Q: The target is flagellar assembly factor FliW: MSDIMPRNSGAFYFPQGMIGFGGAHEFGLIYEGVGKIACLQSIDHPEAAFLLTPWDESRLGPQPELNREQIQCIDAEDAESVLWMLVLNPFADKQWVTANLKAPVAVNTEKRIGLQCIRSEPELDLRFHWMPQPA

The starting nanobody is: QVQLVESGGGLVQAGGSLRLSCAASGSISKALKVGWYRQAPGKQRELVAAIYNGVLTLYADSVKGRFTLSRDNAKNTVYLQMNSLKPEDTAVYYCNVLDGRRYWGQGTQVTVSS

A: All structures and binding outcomes here are computer predictions rather than measurements.

Q: Numbering sequentially along each chain, the first candidate changes the binder with p.Leu32Phe in CDR1, plus p.Asn53His and p.Leu58His in CDR2. How does it fare?

A: Predicted binding is much weaker. Originally, Leu32 rests against target Cys39, Ala49, Phe50 and Leu51, Asn53 against target Leu51, Pro90 and Phe91, and Leu58 against target Ile37. The new rings may fit poorly, but no reliable complex emerges to show which matters.

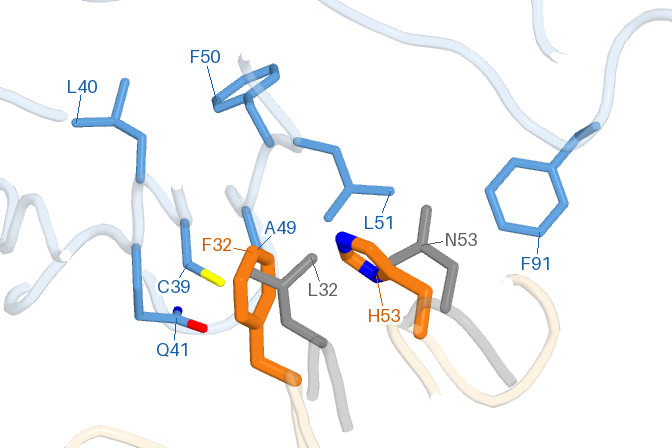
Changes p.Leu32Phe and p.Asn53His, with old side chains gray, new ones orange, and target residues including Cys39, Leu51 and Phe91 blue. Only one of the repeated predictions is pictured each time, with dashes for its possible hydrogen bonds; only those that persist from model to model count as bonds in the text.

Q: What about p.Asn53Gln alone?

A: It is predicted to be beneficial, making this candidate the incumbent, the design to build on. Gln53 keeps target Leu51 and Pro90 but leaves Phe91. The longer amide may fit more comfortably, though the contacts do not explain the gain.

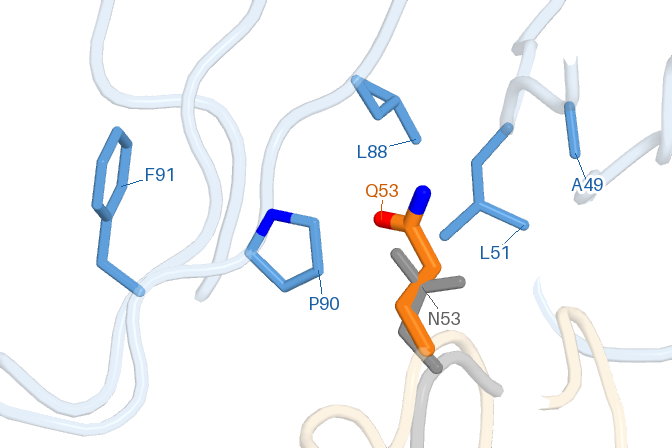
Change p.Asn53Gln beside target Leu51, Pro90 and Phe91.

Q: And p.Tyr52His and p.Gln53Ile in CDR2, with p.Arg102Trp in CDR3?

A: Together they are predicted to be strongly deleterious. The incumbent's Tyr52 covers target Ile37, Cys39 and Leu51, while its Arg102 meets target Ile30. Histidine may cover that nonpolar patch less well, but the candidate's placement is uncertain and the effects cannot be separated.

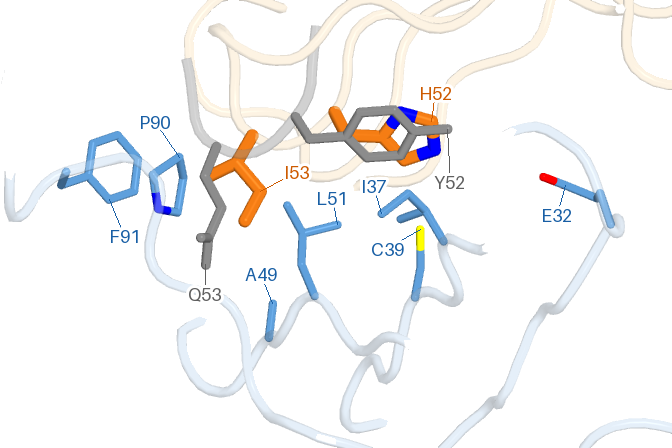
Changes p.Gln53Ile and p.Tyr52His near target Ile37, Leu51 and Pro90.

Q: How do p.Leu32Tyr, p.Gly100Phe and p.Arg102Tyr do?

A: Predicted binding is far weaker, with no dependable bound structure. In the incumbent's CDR3, the Gly100 backbone hydrogen-bonds to target Gln41. A ring there or in place of binder Leu32 could crowd the interface.

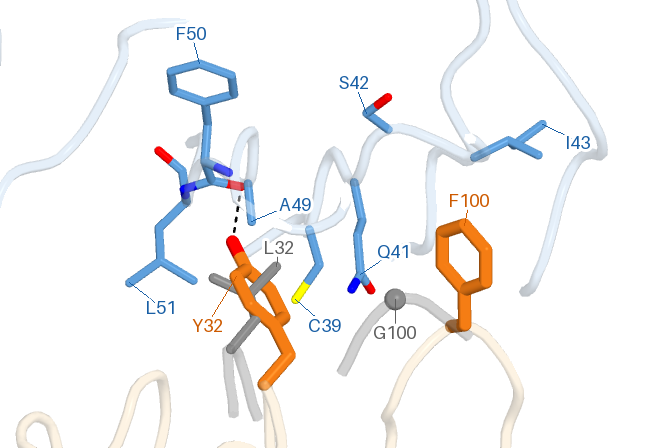
Changes p.Leu32Tyr and p.Gly100Phe near target Cys39, Gln41 and Phe50.

Q: What does p.Leu58Ile do?

A: It is predicted to be neutral, so Leu58 stays. The side chain trades target Ile37 for Val34, plausibly an even exchange of hydrophobic contact.

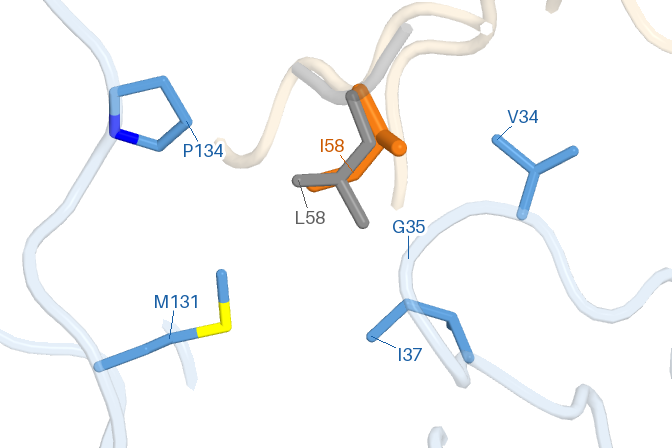
Change p.Leu58Ile beside target Val34 and Ile37.

Q: And p.Lys33Arg in CDR1?

A: Predicted binding is stronger, and this becomes the incumbent. Lysine forms a salt bridge with target Glu32, whereas arginine hydrogen-bonds to that residue's backbone; both touch target Cys39. Binder Leu47 also gains target Gly33, and binder Tyr52 now lies against target Val34 and bonds to its backbone. Arginine's longer reach may help seat this whole target loop.

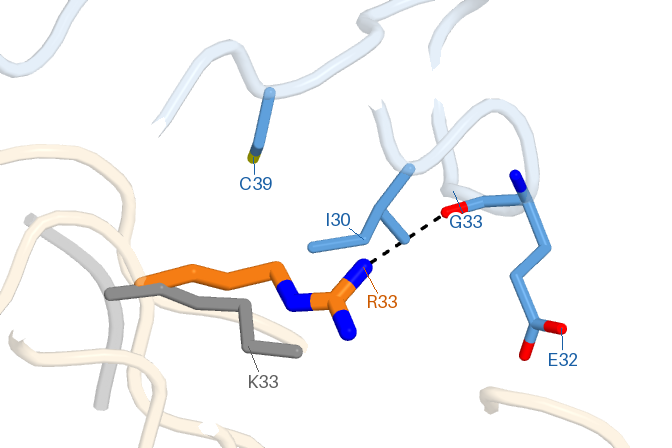
Change p.Lys33Arg beside target Glu32, Gly33 and Cys39.

Q: What happens with p.Arg33Thr?

A: Predicted binding is much weaker. Threonine loses the bond to target Glu32 and only grazes Cys39. Binder Leu32 loses target Phe50, binder Leu47 loses target Gly33, and binder Tyr52 loses its hydrogen bond. Threonine seems too short to support the arrangement.

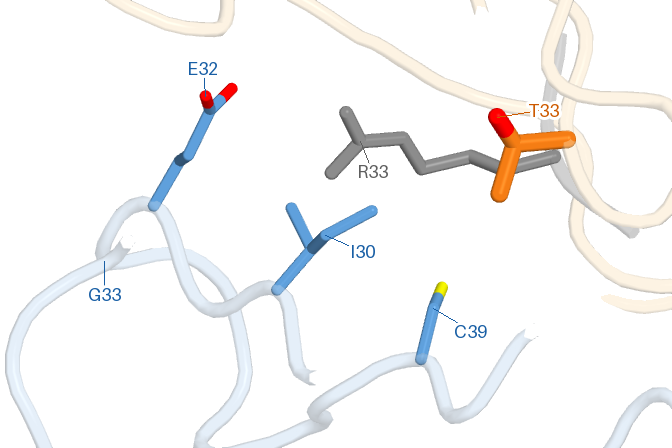
Change p.Arg33Thr beside target Glu32 and Cys39.

Q: What of p.Leu32Asp, p.Gln53Met and p.Arg101Ile?

A: The combination is predicted to be highly deleterious, and its placement is unreliable. Burying a charge in binder Leu32's nonpolar site is a plausible cause, though not isolated here. Arg101, in CDR3, has no consistent target contact to lose.

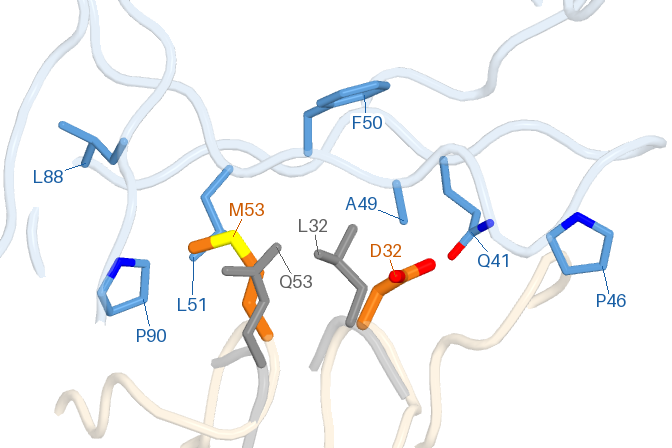
Changes p.Leu32Asp and p.Gln53Met, overlaid on the incumbent's pose, near target Ala49, Phe50 and Leu51.

Q: And p.Leu56Phe, p.Leu58Phe and p.Tyr103Pro?

A: This candidate has far weaker predicted binding and no trustworthy pose. In the incumbent's CDR2, Leu56 meets target Pro90, Val97 and Pro134, and Leu58 meets target Val34, Ile37 and Met131. Phenylalanines may overfill those sites. Binder Tyr103 makes no lasting target contact, but proline could distort CDR3.

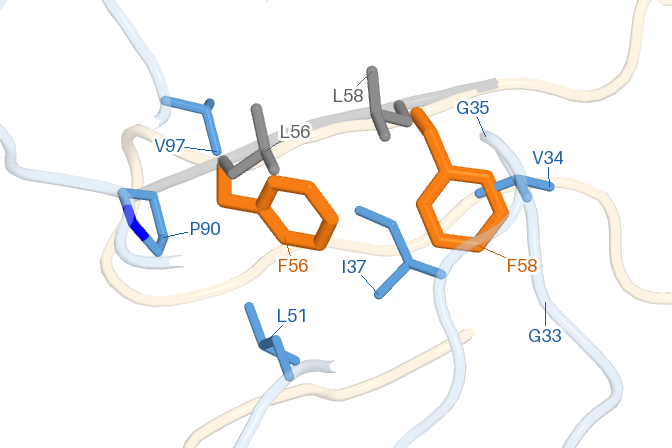
Changes p.Leu56Phe and p.Leu58Phe, overlaid on the incumbent's pose, near target Val34, Ile37, Pro90 and Val97.

Q: How does p.Tyr52Gly fare?

A: It is predicted to be strongly deleterious. Glycine removes the side chain that spans target Val34, Ile37, Cys39 and Leu51 and bonds to the Val34 backbone. The binder can no longer be placed reliably, suggesting that the tyrosine is an anchor.

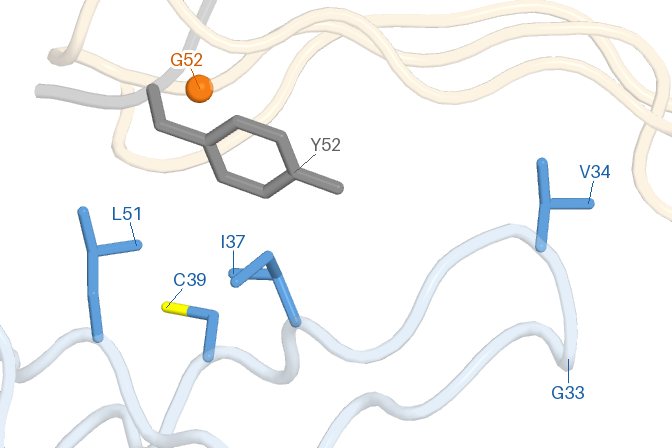
Change p.Tyr52Gly beside target Val34, Ile37, Cys39 and Leu51.

Q: What about p.Arg33Leu, p.Gln53Gly and p.Asp99Lys?

A: Predicted binding is weaker. Leu33 keeps target Cys39, but the bond to target Glu32 disappears, as does binder Tyr52's hold on target Val34. Gly53 merely brushes target Leu51, Pro90 and Phe91, and Lys99 in CDR3 loses a faint touch on target Gln41. New contacts, binder Leu47 with target Glu32 and binder Leu56 with target Met131, apparently do not compensate.

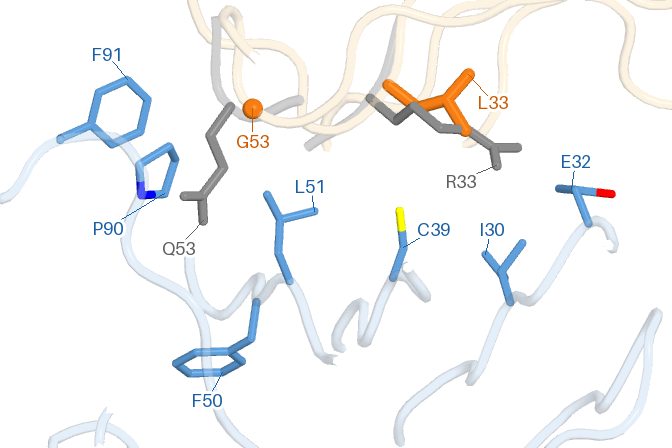
Changes p.Gln53Gly and p.Arg33Leu near target Glu32, Cys39, Leu51 and Pro90.

Q: And p.Tyr59Leu in CDR2?

A: Predicted binding is essentially unchanged, so Tyr59 stays. Either residue scarcely reaches target Val34, suggesting a peripheral position. Binder Tyr37 loses its packing against target Glu32 at no evident cost.

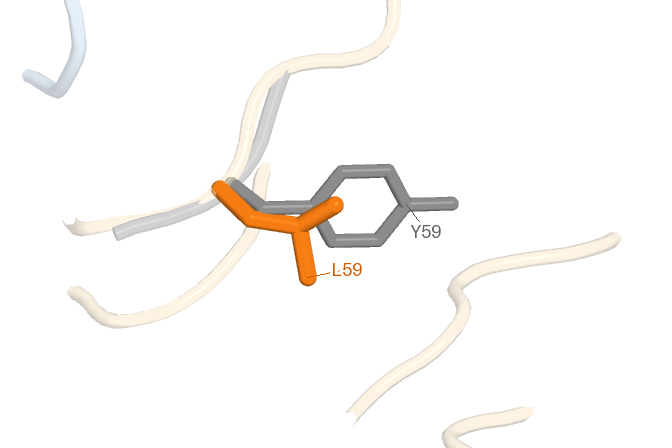
Change p.Tyr59Leu, with no target residue near enough to draw.

Q: What do p.Gln53Lys, p.Leu98Ile and p.Asp99Met do together?

A: They are predicted to be beneficial, and all enter the incumbent. Lys53 hydrogen-bonds to the backbone of target Ala49, keeps Leu51 and exchanges Pro90 for Phe91. In CDR3, Ile98 retains target Ile30, Cys39 and Gln41, while Met99, like aspartate, only skims Gln41. Binder Leu32 also gains target Gln41. The new bond may contribute, but no single change can take the credit.

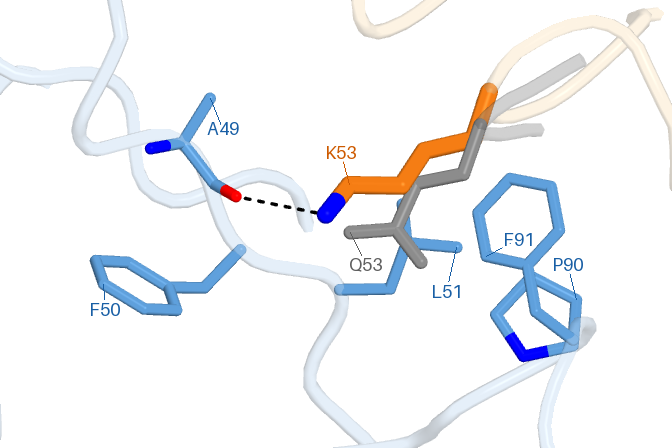
Change p.Gln53Lys beside target Ala49, Leu51 and Phe91.

Q: How about p.Ala50Leu in CDR2?

A: Predicted binding is much weaker. Alanine hardly meets target Val34, while leucine presses on both Gly33 and Val34. Binder Leu47 gains target Glu32, but binder Tyr52 stops packing against target Val34. The added bulk probably disturbs how the loop sits.

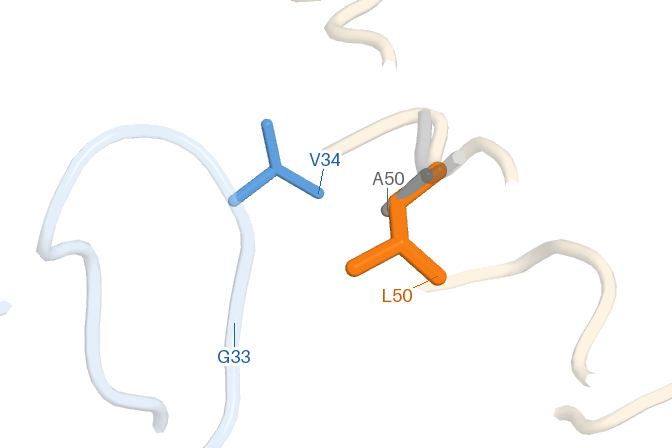
Change p.Ala50Leu beside target Gly33 and Val34.

Q: And p.Lys53Leu?

A: It is predicted to be highly deleterious. Leucine contacts target Leu51, Pro90 and Phe91, but its side chain cannot bond to Ala49. Binder Leu32 also loses target Phe50 and Leu51, and binder Ile98 loses target Gln41. Hydrophobic contact alone seems insufficient here.

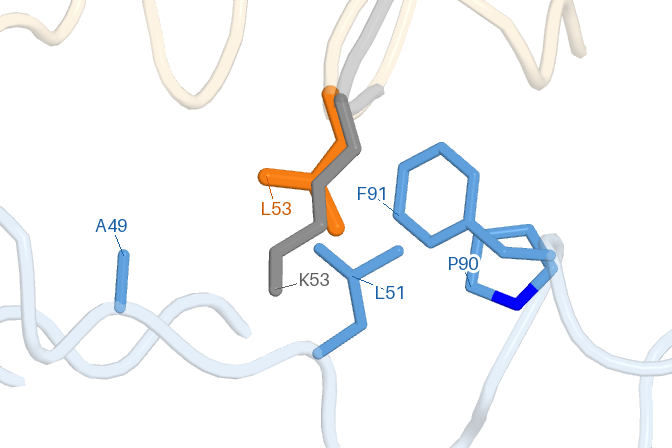
Change p.Lys53Leu beside target Ala49, Leu51, Pro90 and Phe91.

Q: What does p.Tyr52Val give?

A: Far weaker predicted binding, with no credible complex. Valine is hydrophobic but presumably too short to cover target Ile37, Cys39 and Leu51, and it has no hydroxyl for the target's Val34 backbone.

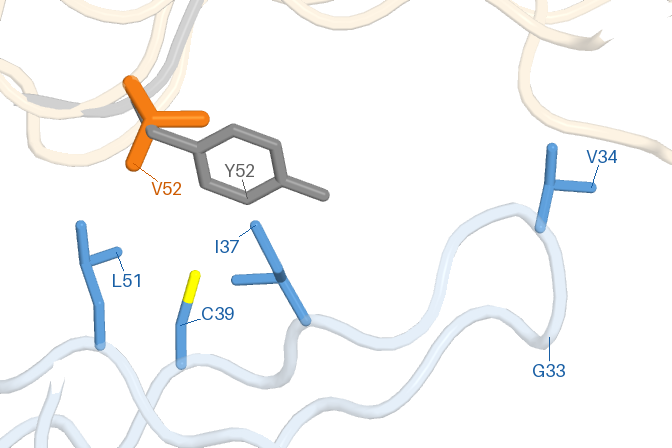
Change p.Tyr52Val beside target Val34, Ile37 and Leu51.

Q: And p.Tyr52Asp?

A: This is predicted to be strongly deleterious. Of tyrosine's partners, aspartate keeps only target Leu51. Binder Arg33 loses its bond to target Glu32, while binder Leu47 and Leu58 lose target Gly33 and Val34, respectively. A short, charged group appears ill suited to this nonpolar patch.

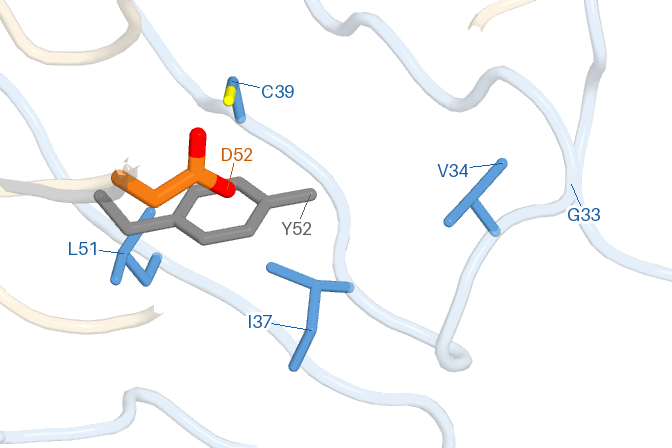
Change p.Tyr52Asp beside target Gly33, Val34 and Leu51.

Q: What happens with p.Lys53Gly?

A: Predicted binding is much weaker. The bond to target Ala49 vanishes, contact with target Leu51 and Phe91 fades, and binder Leu32 loses target Gln41. Lysine's reach and polar tip probably both matter.

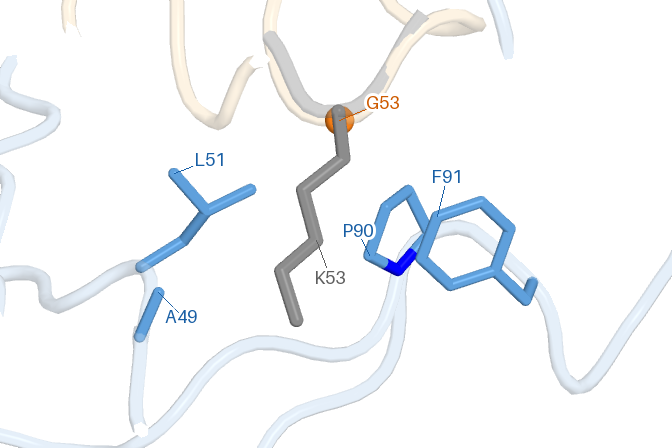
Change p.Lys53Gly beside target Ala49, Leu51 and Phe91.

Q: Which design is best overall?

A: The incumbent carrying p.Lys33Arg, p.Asn53Lys, p.Leu98Ile and p.Asp99Met. Its predicted binding is far stronger than the starting design's, and its interface is modelled with confidence.

Its sequence is: QVQLVESGGGLVQAGGSLRLSCAASGSISKALRVGWYRQAPGKQRELVAAIYKGVLTLYADSVKGRFTLSRDNAKNTVYLQMNSLKPEDTAVYYCNVIMGRRYWGQGTQVTVSS

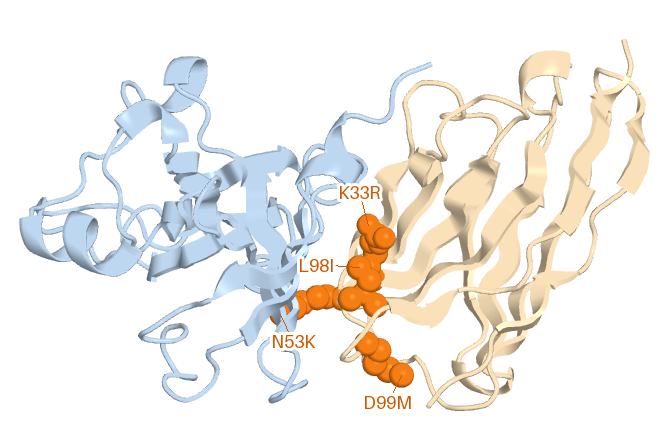
The whole final complex, with the target pale blue, the binder pale orange and side chains that differ from the start as orange spheres.

Q: What does FliW want from a binder?

A: The predictions favor hydrophobic cover over the target's strands around Ile37, Cys39 and Leu51, edged by hydrogen bonds to its backbone. Binder Tyr52 supplies both. Long hydrogen-bond donors suit binder positions 33 and 53, with arginine reaching target Glu32 and lysine reaching target Ala49.

Aliphatic side chains at binder positions 32, 55, 56, 58 and 98 extend the cover, with leucine and isoleucine comparable at 58. Binder Gly100 bonds to target Gln41, while binder Tyr37, Arg45 and Arg102 give target Glu32 polar and charged partners.

The predictions disfavor small replacements for binder Tyr52, threonine at 33, leucine or glycine at 53, and leucine's bulk at 50. Rings at 32, 56, 58, 100 or 102 and a charge at 32 also look risky, though that evidence comes only from combined changes.